# Editing an antibody Fv against a Chitinophagaceae response regulator

Target, a response regulator from Chitinophagaceae: MAKILILDDDLDLLSIVKSLLKKKGFDVWTFANWQKAWESIKNNKPNLVLLDVFLKGGDGIDVCRKIRSTASTRRMPIIMFSSYPNFAEVAIHEFGADEFIAKPFELNEMVNKIRNVLSVKSLVN

Starting antibody Fv: VH: QVQLQESGPGLVKPSETLSLTCTVSGGSDGVLFYTWIRQPPGKGLEWIGYILKSGYTNYNPSLKSRVTISVDTSKSQFSLKLSSVTAADTAVYYCATEVYSRGSKVIFIDVWGHGTTVTVSS VL: DIQMTQSPSSVSASVGDRVTITCRASQGILSALAWYQQKPGKAPKLLIYAASRLQSGVPSRFSGSGSGTDFTLTISSLQPEDFATYYCQQNYSTPYTFGQGTKVEIK

Predicted structure:
């Protein structure tokens, strides 16, 4: 059962996405605080991280960079999402995210992208 | 501190290829996008496309079949090629850079070159 | 493509006047909107980014507001150096598009 960590400060979005992903067979950890999310990423090493680009009190790009610059987490699968679709190319090609999801999104699209990223990263490792 | 200067031929014959180079100076550490924009005489601005340092490109669909943007980070340069030009391609061509602002969490064009006039004429 | 529509096309104003220029996007762009000033024979200069953020070195008499589809640039007290053409631009999604421009002229 893959463990998905989600960092987003929209609590309603977190609740909805958590419920859906649990029904699809994922174990889901939700965070609204990037410092707590980072501590969990380091210590509990989820199978995939979903990061919102814009966070209260933080920057999802900084979390992405911190994961990639830390030896024990640098290969962790990352999907970034944002209401600003112009971040897609930068997230993937400059910051090292594995995929991007524009808000609003279809929930089945999110599930498909999670499964695809997990499948690809598992084969490489 | 980023400074940009366009260079290339000011006159191009119809059906030929327009080729411009933008030289970047003054440091480029915060730059995400290397961008071309044009302005026909007496008219508004048209975004042509951009290239990332990684080589990933995105072009205006209206020009995509004729446009190539490239970057040479070792020379601090990026370039525009526009093939099969017509009189409609006569314009001032600007290079520009876009940055990410951590304080505002947005990407925006912060620096423009001086512009170079390209005339398409037989 | 997202169409950007500016109003008015031109403004005739005196030094000291308050000038307001509007920009409307054909669909929601959140706050991904910039304002530029362009003088004849010169490149555009960034004034405002993220709809309301003042670029470094730009005088505080310039301000921007709005989100979604409706945006405003305000010059609180027009100065002689402010006679120029002003453009809005969305950087929400590609292709990035500009308004048609608003020329601010001496009355």
């Amino acid at each position: 059962m893959a463990k998905i960590l989600i960092l987003d400060d929209d609590l309603d979005l977190l609740s909805i996405v958590k419920s859906l992903l649990k029904k699809k067979g994922f174990d889901v950890w939700t965070f609204a605080n990037w410092q707590k999310a980072w501590e969990s990423i380091k210590n509990n090493k989820p199978n995939l991280v979903l990061l919102d680009v814009f966070l209260k009190g933080g920057d999802g790009i900084d979390v992405c960079r911190k994961i990639r610059s830390t030896a024990s987490t640098r290969r962790m699968p990352i999907i970034m999402f944002s209401s600003y679709p112009n971040f897609a190319e930068v997230a993937i090609h400059e910051f090292g995210a594995d995929e991007f999801i524009a808000k609003p999104f279809e929930l089945n699209e999110m599930v498909n992208k999670i499964r695809n990223v997990l499948s690809v990263k598992s084969l490489v490792n | 501190q980023v400074q940009l200067q366009e260079s290339g031929p000011g006159l191009v014959k119809p059906s030929e290829t327009l080729s411009l180079t933008c030289t970047v100076s003054g440091g480029s550490d915060g730059v995400l996008f290397y961008t071309w924009i044009r302005q026909p005489p007496g008219k508004g601005l048209e975004w042509i496309g951009y290239i990332l340092k990684s080589g990933y490109t995105n072009y205006n669909p209206s020009l995509k079949s004729r446009v190539t943007i490239s970057v040479d980070t070792s020379k601090s340069q990026f370039s525009l090629k526009l093939s099969s030009v017509t009189a409609a391609d006569t314009a001032v061509y600007y290079c520009a850079t876009e940055v990410y602002s951590r304080g505002s969490k947005v990407i925006f064009i912060d620096v423009w070159g001086h512009g170079t006039t390209v005339t398409v004429s037989s | 493509d997202i169409q950007m529509t500016q109003s008015p096309s031109s403004v005739s104003a005196s030094v000291g006047d308050r000038v307001t220029i509007t920009c409307r996007a054909s669909q929601g762009i959140l706050s991904a909107l910039a304002w530029y000033q362009q003088k004849p024979g010169k490149a555009p200069k960034l004034l405002i980014y993220a709809a309301s953020r003042l670029q470094s070195g730009v005088p505080s008499r310039f301000s921007g507001s709005g989100s979604g589809t409706d945006f405003t640039l305000t010059i609180s007290s027009l100065q002689p150096e402010d006679f120029a053409t002003y453009y809005c631009q969305q950087n929400y999604s590609t292709p990035y598009t500009f308004g048609q421009g608003t020329k601010v002229e001496i009355k």

The site spans a mostly helical stretch of the target from Ser83 to Phe95, plus a patch around Phe54, Asp59 and Asp62. The light chain meets target Ser83 to Asn86. The first two heavy-chain binding loops cover target Glu89, Val90, His93, Glu94 and Phe95. In the third, heavy-chain Tyr100 lies against target Ile61 and Phe87, while heavy-chain Arg102 forms salt bridges with target Asp59 and Asp62.

Residues are numbered sequentially along each chain, not by an antibody convention. All structures and binding outcomes described here are computed predictions, not measurements.

## Round 1: heavy-chain serine 54 to asparagine and isoleucine 107 to aspartate

When these edits are applied, predicted binding falls sharply. In the starting design, heavy-chain Ser54 hydrogen bonds to target Glu94 through both backbone and side chain, and heavy-chain Ile107 rests on target Phe87. The variant cannot be placed reliably, so its contacts are unknown. Burying a charge against a phenyl ring may be costly, but either edit could be responsible. Neither is kept.

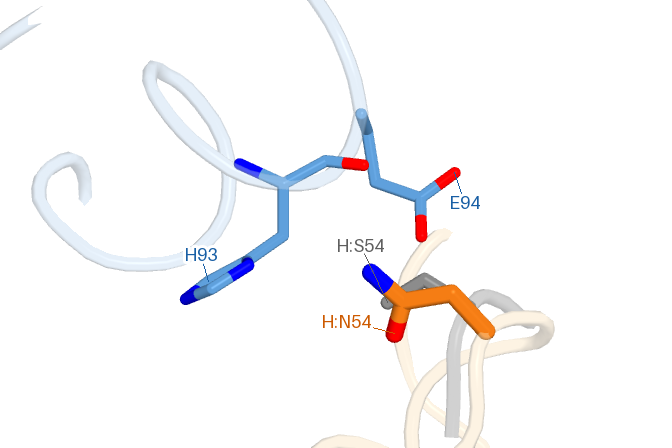
Heavy-chain serine 54 to asparagine, overlaid on the earlier pose, with the old side chain gray, the new one orange, and target His93 and Glu94 blue. Dashes in these pictures mark polar contacts in a single prediction; a bond that most other predictions lack is treated as absent in the text.

## Round 2: heavy-chain serine 54 to threonine and light-chain tyrosine 92 to leucine

The predicted effect of this pair is unfavorable, and the starting design stands. Heavy-chain Thr54 only grazes target His93 and Glu94, without serine's hydrogen bonds. Light-chain Leu92 still contacts target Tyr84 and Pro85 but lacks tyrosine's bonds to the backbone of target Ser83 and Asn86. Lost polar contacts at both positions plausibly outweigh a new bond from heavy-chain Tyr50 to target Glu89.

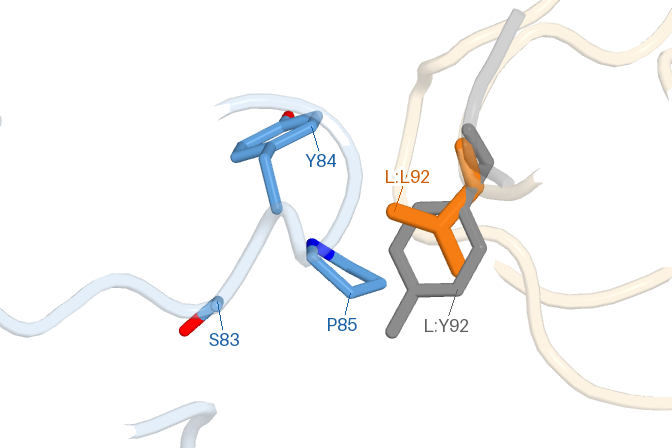
Light-chain tyrosine 92 to leucine, beside target Ser83, Tyr84 and Pro85.

## Round 3: heavy-chain tyrosine 50 to proline and light-chain tyrosine 92 to arginine

With these edits, modelled binding drops steeply, and both are discarded. No dependable complex emerges. Heavy-chain Tyr50 has only a glancing contact with target Glu89, but proline could distort the strand leading into its loop. Arginine at light-chain position 92 may also be a poor substitute for a flat ring against target Tyr84 and Pro85.

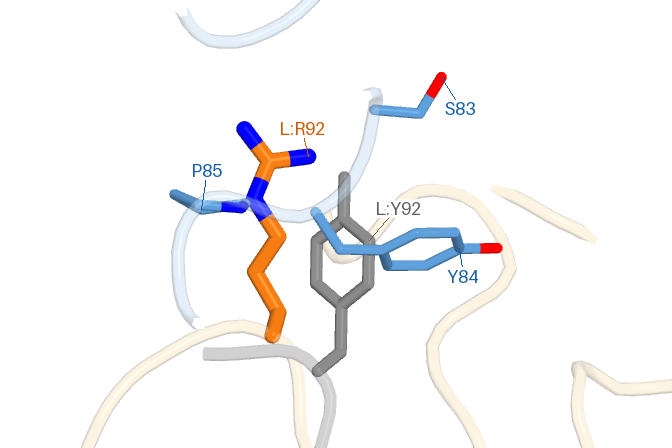
Light-chain tyrosine 92 to arginine, beside target Ser83, Tyr84 and Pro85.

## Round 4: heavy-chain leucine 52 to valine and light-chain tyrosine 92 to threonine

Relative to the best design so far, this variant is predicted to bind far worse and is set aside. Its position on the target is uncertain. Heavy-chain Leu52 originally reaches target Glu89, Val90 and Glu94, while light-chain Tyr92 covers target Tyr84 and Pro85. Both replacements are shorter and branch near the backbone, so they may fall short of these surfaces.

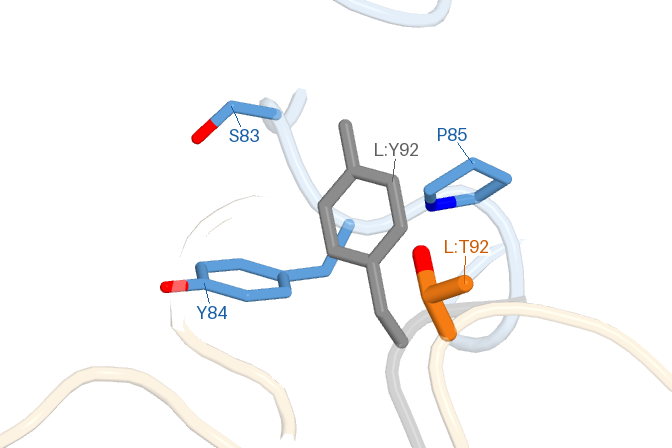
Light-chain tyrosine 92 to threonine, beside target Ser83, Tyr84 and Pro85.

## Round 5: heavy-chain leucine 52 to phenylalanine and light-chain tyrosine 96 to leucine

These edits are expected to impair binding and are not retained. Heavy-chain Phe52 adds a contact with target His93, but neighboring heavy-chain Lys53 and Ser54 lose their hydrogen bonds to target Glu94, suggesting that the ring displaces the loop. Light-chain Leu96 also gives up tyrosine's contact with target Asn86, so the cause may lie in either chain.

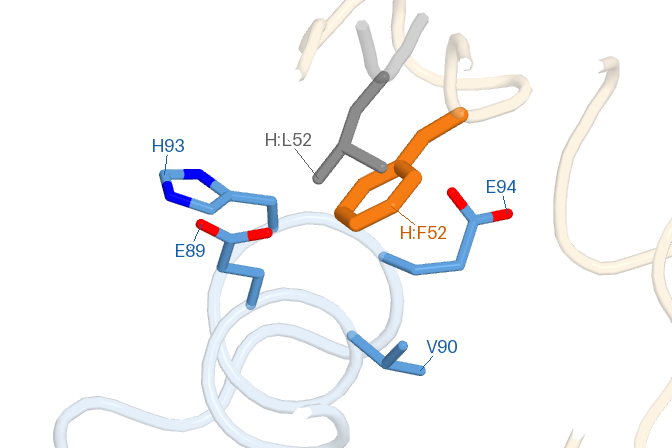
Heavy-chain leucine 52 to phenylalanine, among target Glu89, Val90, His93 and Glu94.

## Round 6: light-chain asparagine 91 to lysine

The outcome of this edit is a strongly destabilized predicted complex, so asparagine stays. Light-chain Asn91 hydrogen bonds to target Asn86 through its backbone, which lysine could in principle also do. The variant yields no trustworthy pose, and the contacts leave the loss unexplained. A long, charged side chain may simply not fit here.

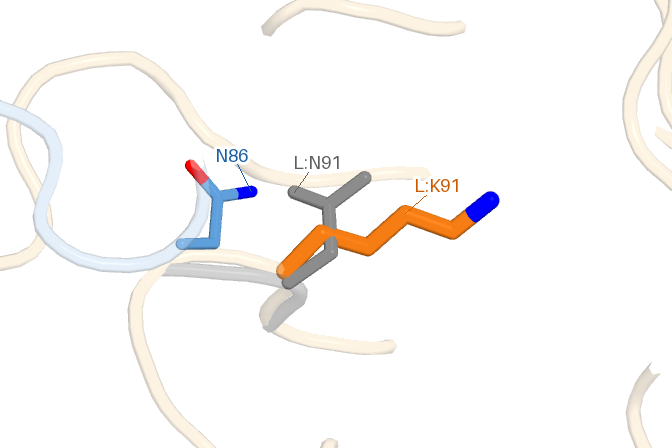
Light-chain asparagine 91 to lysine, overlaid on the earlier pose near target Asn86.

## Round 7: heavy-chain tyrosine 56 to phenylalanine and light-chain serine 93 to aspartate

When both edits are made, predicted binding rises, and the pair is carried forward. Heavy-chain Phe56 keeps the ring contacts with target Glu89 and His93, so the hydroxyl appears dispensable. Light-chain Asp93 settles against target Pro85, which serine hardly reaches.

Elsewhere, light-chain Tyr96 gains a hydrogen bond to target Asn86 and heavy-chain Tyr100 meets target Phe54, while heavy-chain Asn58 and Lys105 lose hydrogen bonds. The benefit cannot be assigned to either edit alone.

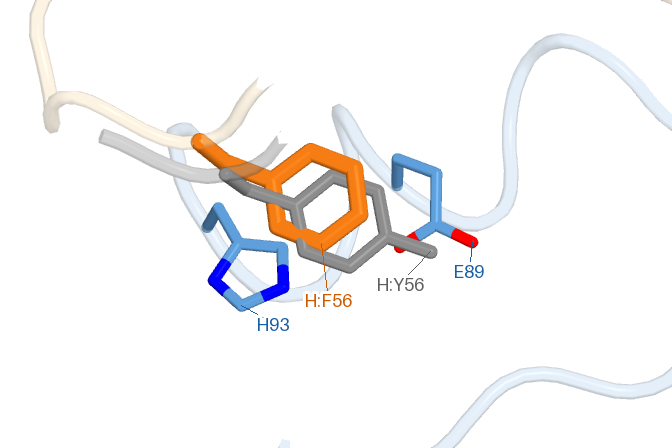
Heavy-chain tyrosine 56 to phenylalanine, beside target Glu89 and His93.

## Round 8: heavy-chain valine 106 to tyrosine and light-chain tyrosine 92 to isoleucine

The computed effect of these edits is highly unfavorable, and neither is adopted. In the best design so far, heavy-chain Val106 and light-chain Tyr92 both touch target Tyr84. Enlarging one and removing the other's ring may spoil the fit around that residue, although no reliable structure of the variant is available to show this.

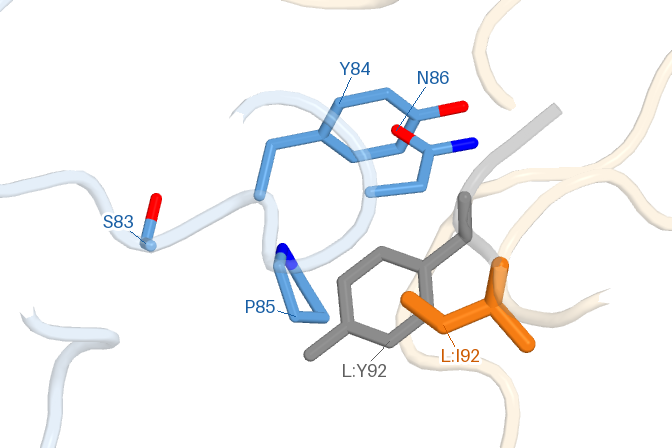
Light-chain tyrosine 92 to isoleucine, with target Ser83, Tyr84, Pro85 and Asn86.

## Round 9: heavy-chain phenylalanine 56 to leucine

With leucine here, predicted binding declines greatly, so phenylalanine remains. Heavy-chain Leu56 still touches target Glu89 and His93, and heavy-chain Tyr50 gains a bond to that glutamate. Across the interface, however, target Asn86 loses its backbone hydrogen bond with light-chain Tyr92 and its packing against light-chain Tyr96. The flat ring may help seat the whole Fv in a way leucine cannot.

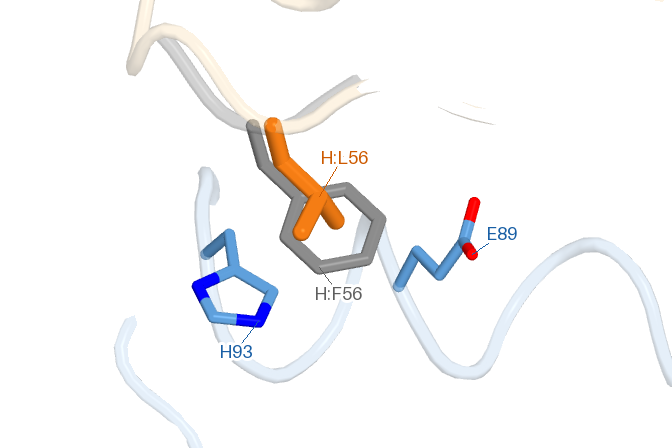
Heavy-chain phenylalanine 56 to leucine, beside target Glu89 and His93.

## Round 10: light-chain serine 31 to valine and alanine 32 to phenylalanine

Compared with the best design so far, this variant is expected to bind worse and is dropped. Light-chain Val31 makes no lasting contact, while light-chain Phe32 meets target Tyr84 as alanine does. That tyrosine gains contacts with heavy-chain Ile107 but parts from heavy-chain Val106 and light-chain Leu30 and Tyr92. The added bulk seems to rearrange an already occupied pocket.

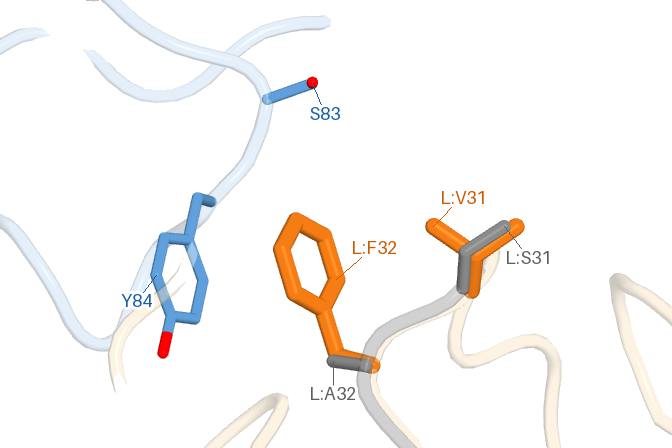
Light-chain alanine 32 to phenylalanine and serine 31 to valine, near target Ser83 and Tyr84.

## Round 11: light-chain leucine 30 to phenylalanine

This edit is predicted to impair binding severely and is not kept. Light-chain Phe30 contacts target Ser83 and Tyr84 just as leucine does, but heavy-chain Val106 loses its hold on target Tyr84. Heavy-chain Lys105 gains a bond to the backbone of target Leu55. Crowding is plausible, though these modest shifts do not explain so large a loss.

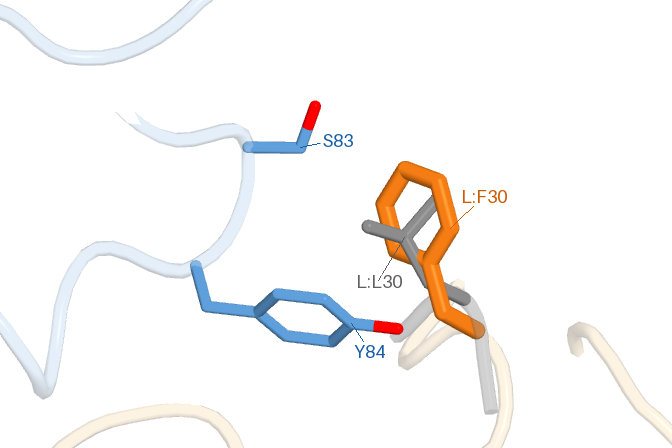
Light-chain leucine 30 to phenylalanine, beside target Ser83 and Tyr84.

## Round 12: light-chain leucine 30 to isoleucine

This edit leaves the predicted stability of the complex about unchanged, and leucine is retained. Light-chain Ile30 preserves the contacts with target Ser83 and Tyr84. Taken with the phenylalanine result, this suggests that the position suits a medium aliphatic side chain and tolerates different branching.

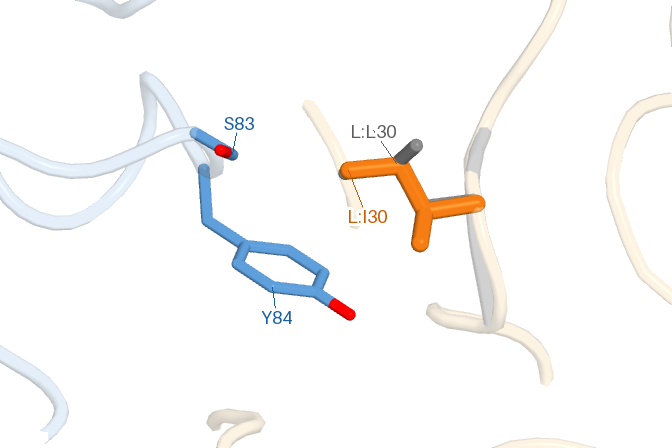
Light-chain leucine 30 to isoleucine, beside target Ser83 and Tyr84.

## Round 13: heavy-chain phenylalanine 33 to leucine and serine 54 to lysine

When this pair is introduced, computed binding stays roughly flat, and the best design so far is unchanged. Heavy-chain Leu33 scarcely reaches target Val90, on which phenylalanine rests. Heavy-chain Lys54 keeps the backbone hydrogen bond to target Glu94 and replaces serine's side-chain bond with packing. Both edits may be neutral, or a positive charge near the glutamate may offset the weaker hydrophobic contact.

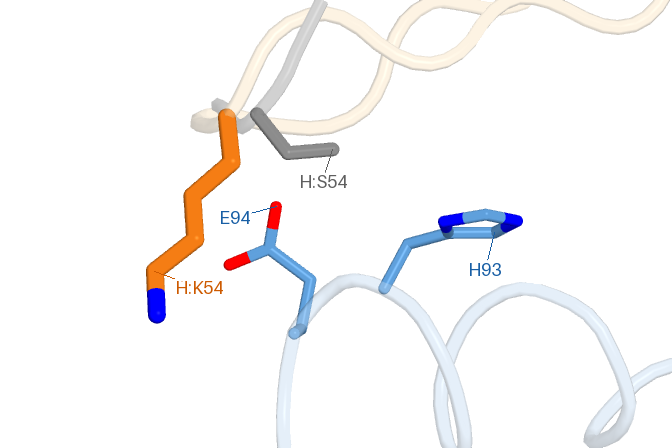
Heavy-chain serine 54 to lysine, near target His93 and Glu94.

## Round 14: heavy-chain leucine 32 to tyrosine

The predicted effect of this edit is favorable, and it joins the best design so far. Heavy-chain Tyr32 retains leucine's contacts with target Val90 and Phe95, extends to target Glu94, and hydrogen bonds to target Arg65. Tyrosine probably suits this spot because its ring covers the hydrophobic patch while its hydroxyl reaches the polar rim. Meanwhile, heavy-chain Ile107 gains contact with target Asn86, and heavy-chain Leu52 leaves target Val90.

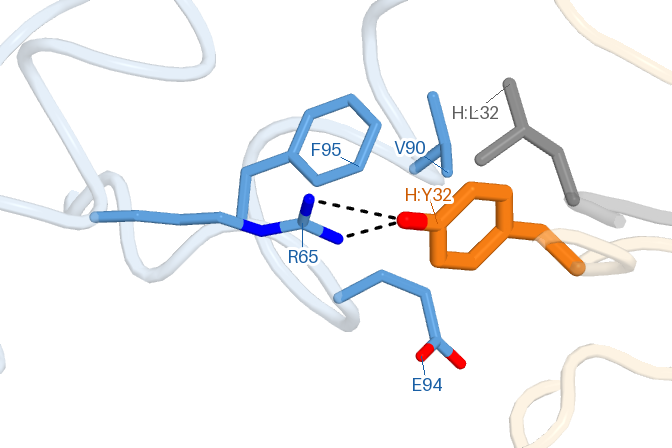
Heavy-chain leucine 32 to tyrosine, among target Arg65, Val90, Glu94 and Phe95.

## Round 15: heavy-chain phenylalanine 56 to leucine and light-chain aspartate 93 to tryptophan

With these edits, modelled binding falls a long way, and both are rejected. Heavy-chain Leu56 still meets target Glu89 and His93, and light-chain Trp93 covers target Asn86 as well as Pro85. However, heavy-chain Tyr32 loses its bond to target Arg65 and its contact with target Glu94. The leucine edit is strongly unfavorable alone in round 9, so tryptophan's own effect is unclear.

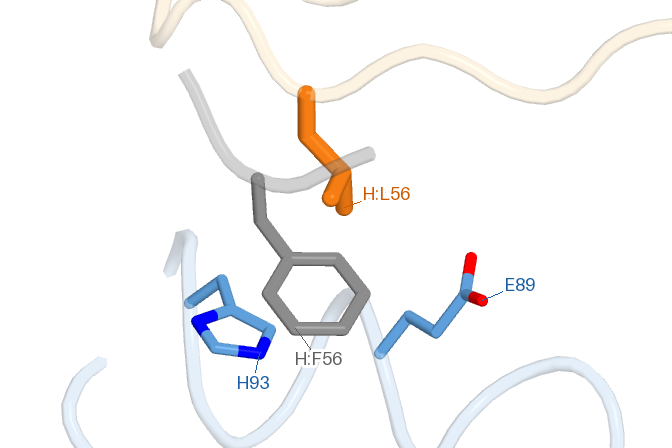
Heavy-chain phenylalanine 56 to leucine, with target Glu89 and His93.

## Round 16: light-chain tyrosine 92 to serine

Against the best design so far, the serine variant is predicted to bind far worse, so tyrosine stays. Light-chain Ser92 keeps the backbone hydrogen bond with target Asn86 but no longer covers target Tyr84 and Pro85. New hydrogen bonds from heavy-chain Lys105 and light-chain Ser31 do not compensate. This isolated edit points to the ring's packing as important, consistent with the losses in pairs containing leucine, arginine, threonine or isoleucine here.

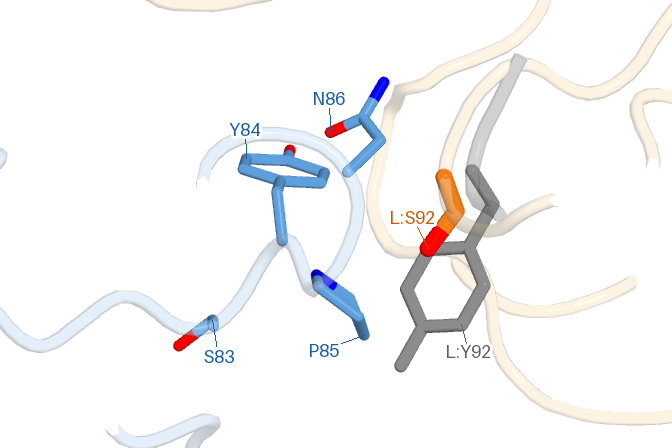
Light-chain tyrosine 92 to serine, with target Ser83, Tyr84, Pro85 and Asn86.

## Round 17: heavy-chain lysine 105 to glycine and isoleucine 107 to leucine

Together these edits are expected to improve binding, and both are kept. Heavy-chain Lys105 lies against target Phe54, whereas glycine only brushes target Phe54, Tyr84 and Phe87. Heavy-chain Leu107 contacts target Asn86 and Phe87, as isoleucine does. The contacts do not explain the gain. Glycine might relax the loop or leucine might fit more comfortably, but their effects are not separated.

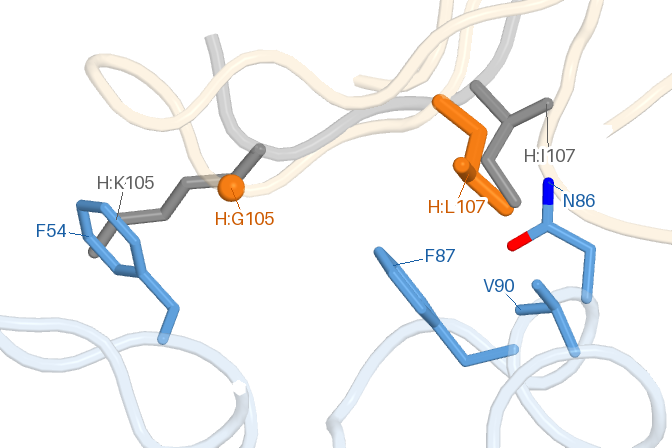
Heavy-chain isoleucine 107 to leucine and lysine 105 to glycine, with target Phe54, Asn86, Phe87 and Val90.

## The resulting design

The round 17 design is the best overall and is predicted to bind far better than the start. It carries heavy-chain Tyr32, Phe56, Gly105 and Leu107, together with light-chain Asp93.

Final sequence: VH: QVQLQESGPGLVKPSETLSLTCTVSGGSDGVYFYTWIRQPPGKGLEWIGYILKSGFTNYNPSLKSRVTISVDTSKSQFSLKLSSVTAADTAVYYCATEVYSRGSGVLFIDVWGHGTTVTVSS VL: DIQMTQSPSSVSASVGDRVTITCRASQGILSALAWYQQKPGKAPKLLIYAASRLQSGVPSRFSGSGSGTDFTLTISSLQPEDFATYYCQQNYDTPYTFGQGTKVEIK

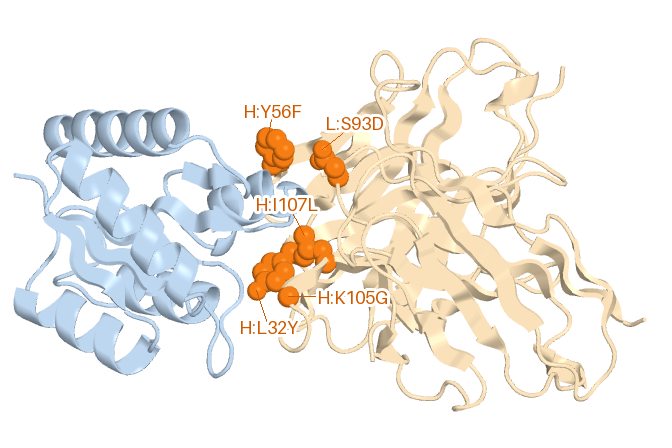
The whole final complex, with the target pale blue, the binder pale orange, and side chains that differ from the start as orange spheres.

## What this target wants from a binder

The predictions favor aromatic side chains at three positions, each supported by a single-edit comparison. Light-chain Tyr92 covers target Tyr84 and Pro85, and heavy-chain Phe56 lies on target Glu89 and His93. Heavy-chain Tyr32 combines packing over target Val90 and Phe95 with a hydrogen bond to target Arg65.

Around target Tyr84, the favored designs have aliphatic residues: leucine or isoleucine at light-chain position 30 and, on evidence from paired edits only, light-chain Ala32 and heavy-chain Val106. They also keep a hydrophobic residue at heavy-chain position 107 against target Phe87. Heavy-chain Gly105 and Leu107 are favored as a pair, as is light-chain Asp93 with heavy-chain Phe56.

The favored polar contacts are hydrogen bonds from heavy-chain positions 53 and 54 to target Glu94, and from light-chain Asn91, Tyr92 and Tyr96 to target Asn86. Many use the backbone, so loop shape probably matters. Heavy-chain Tyr100 and Arg102 engage the acidic patch at target Asp59 and Asp62, although no edit tests them.

The predictions argue against removing the ring at light-chain position 92 or heavy-chain position 56, adding bulk around target Tyr84, or placing lysine at light-chain position 91. More tentatively, they disfavor resizing heavy-chain Leu52 or putting a negative charge against target Phe87.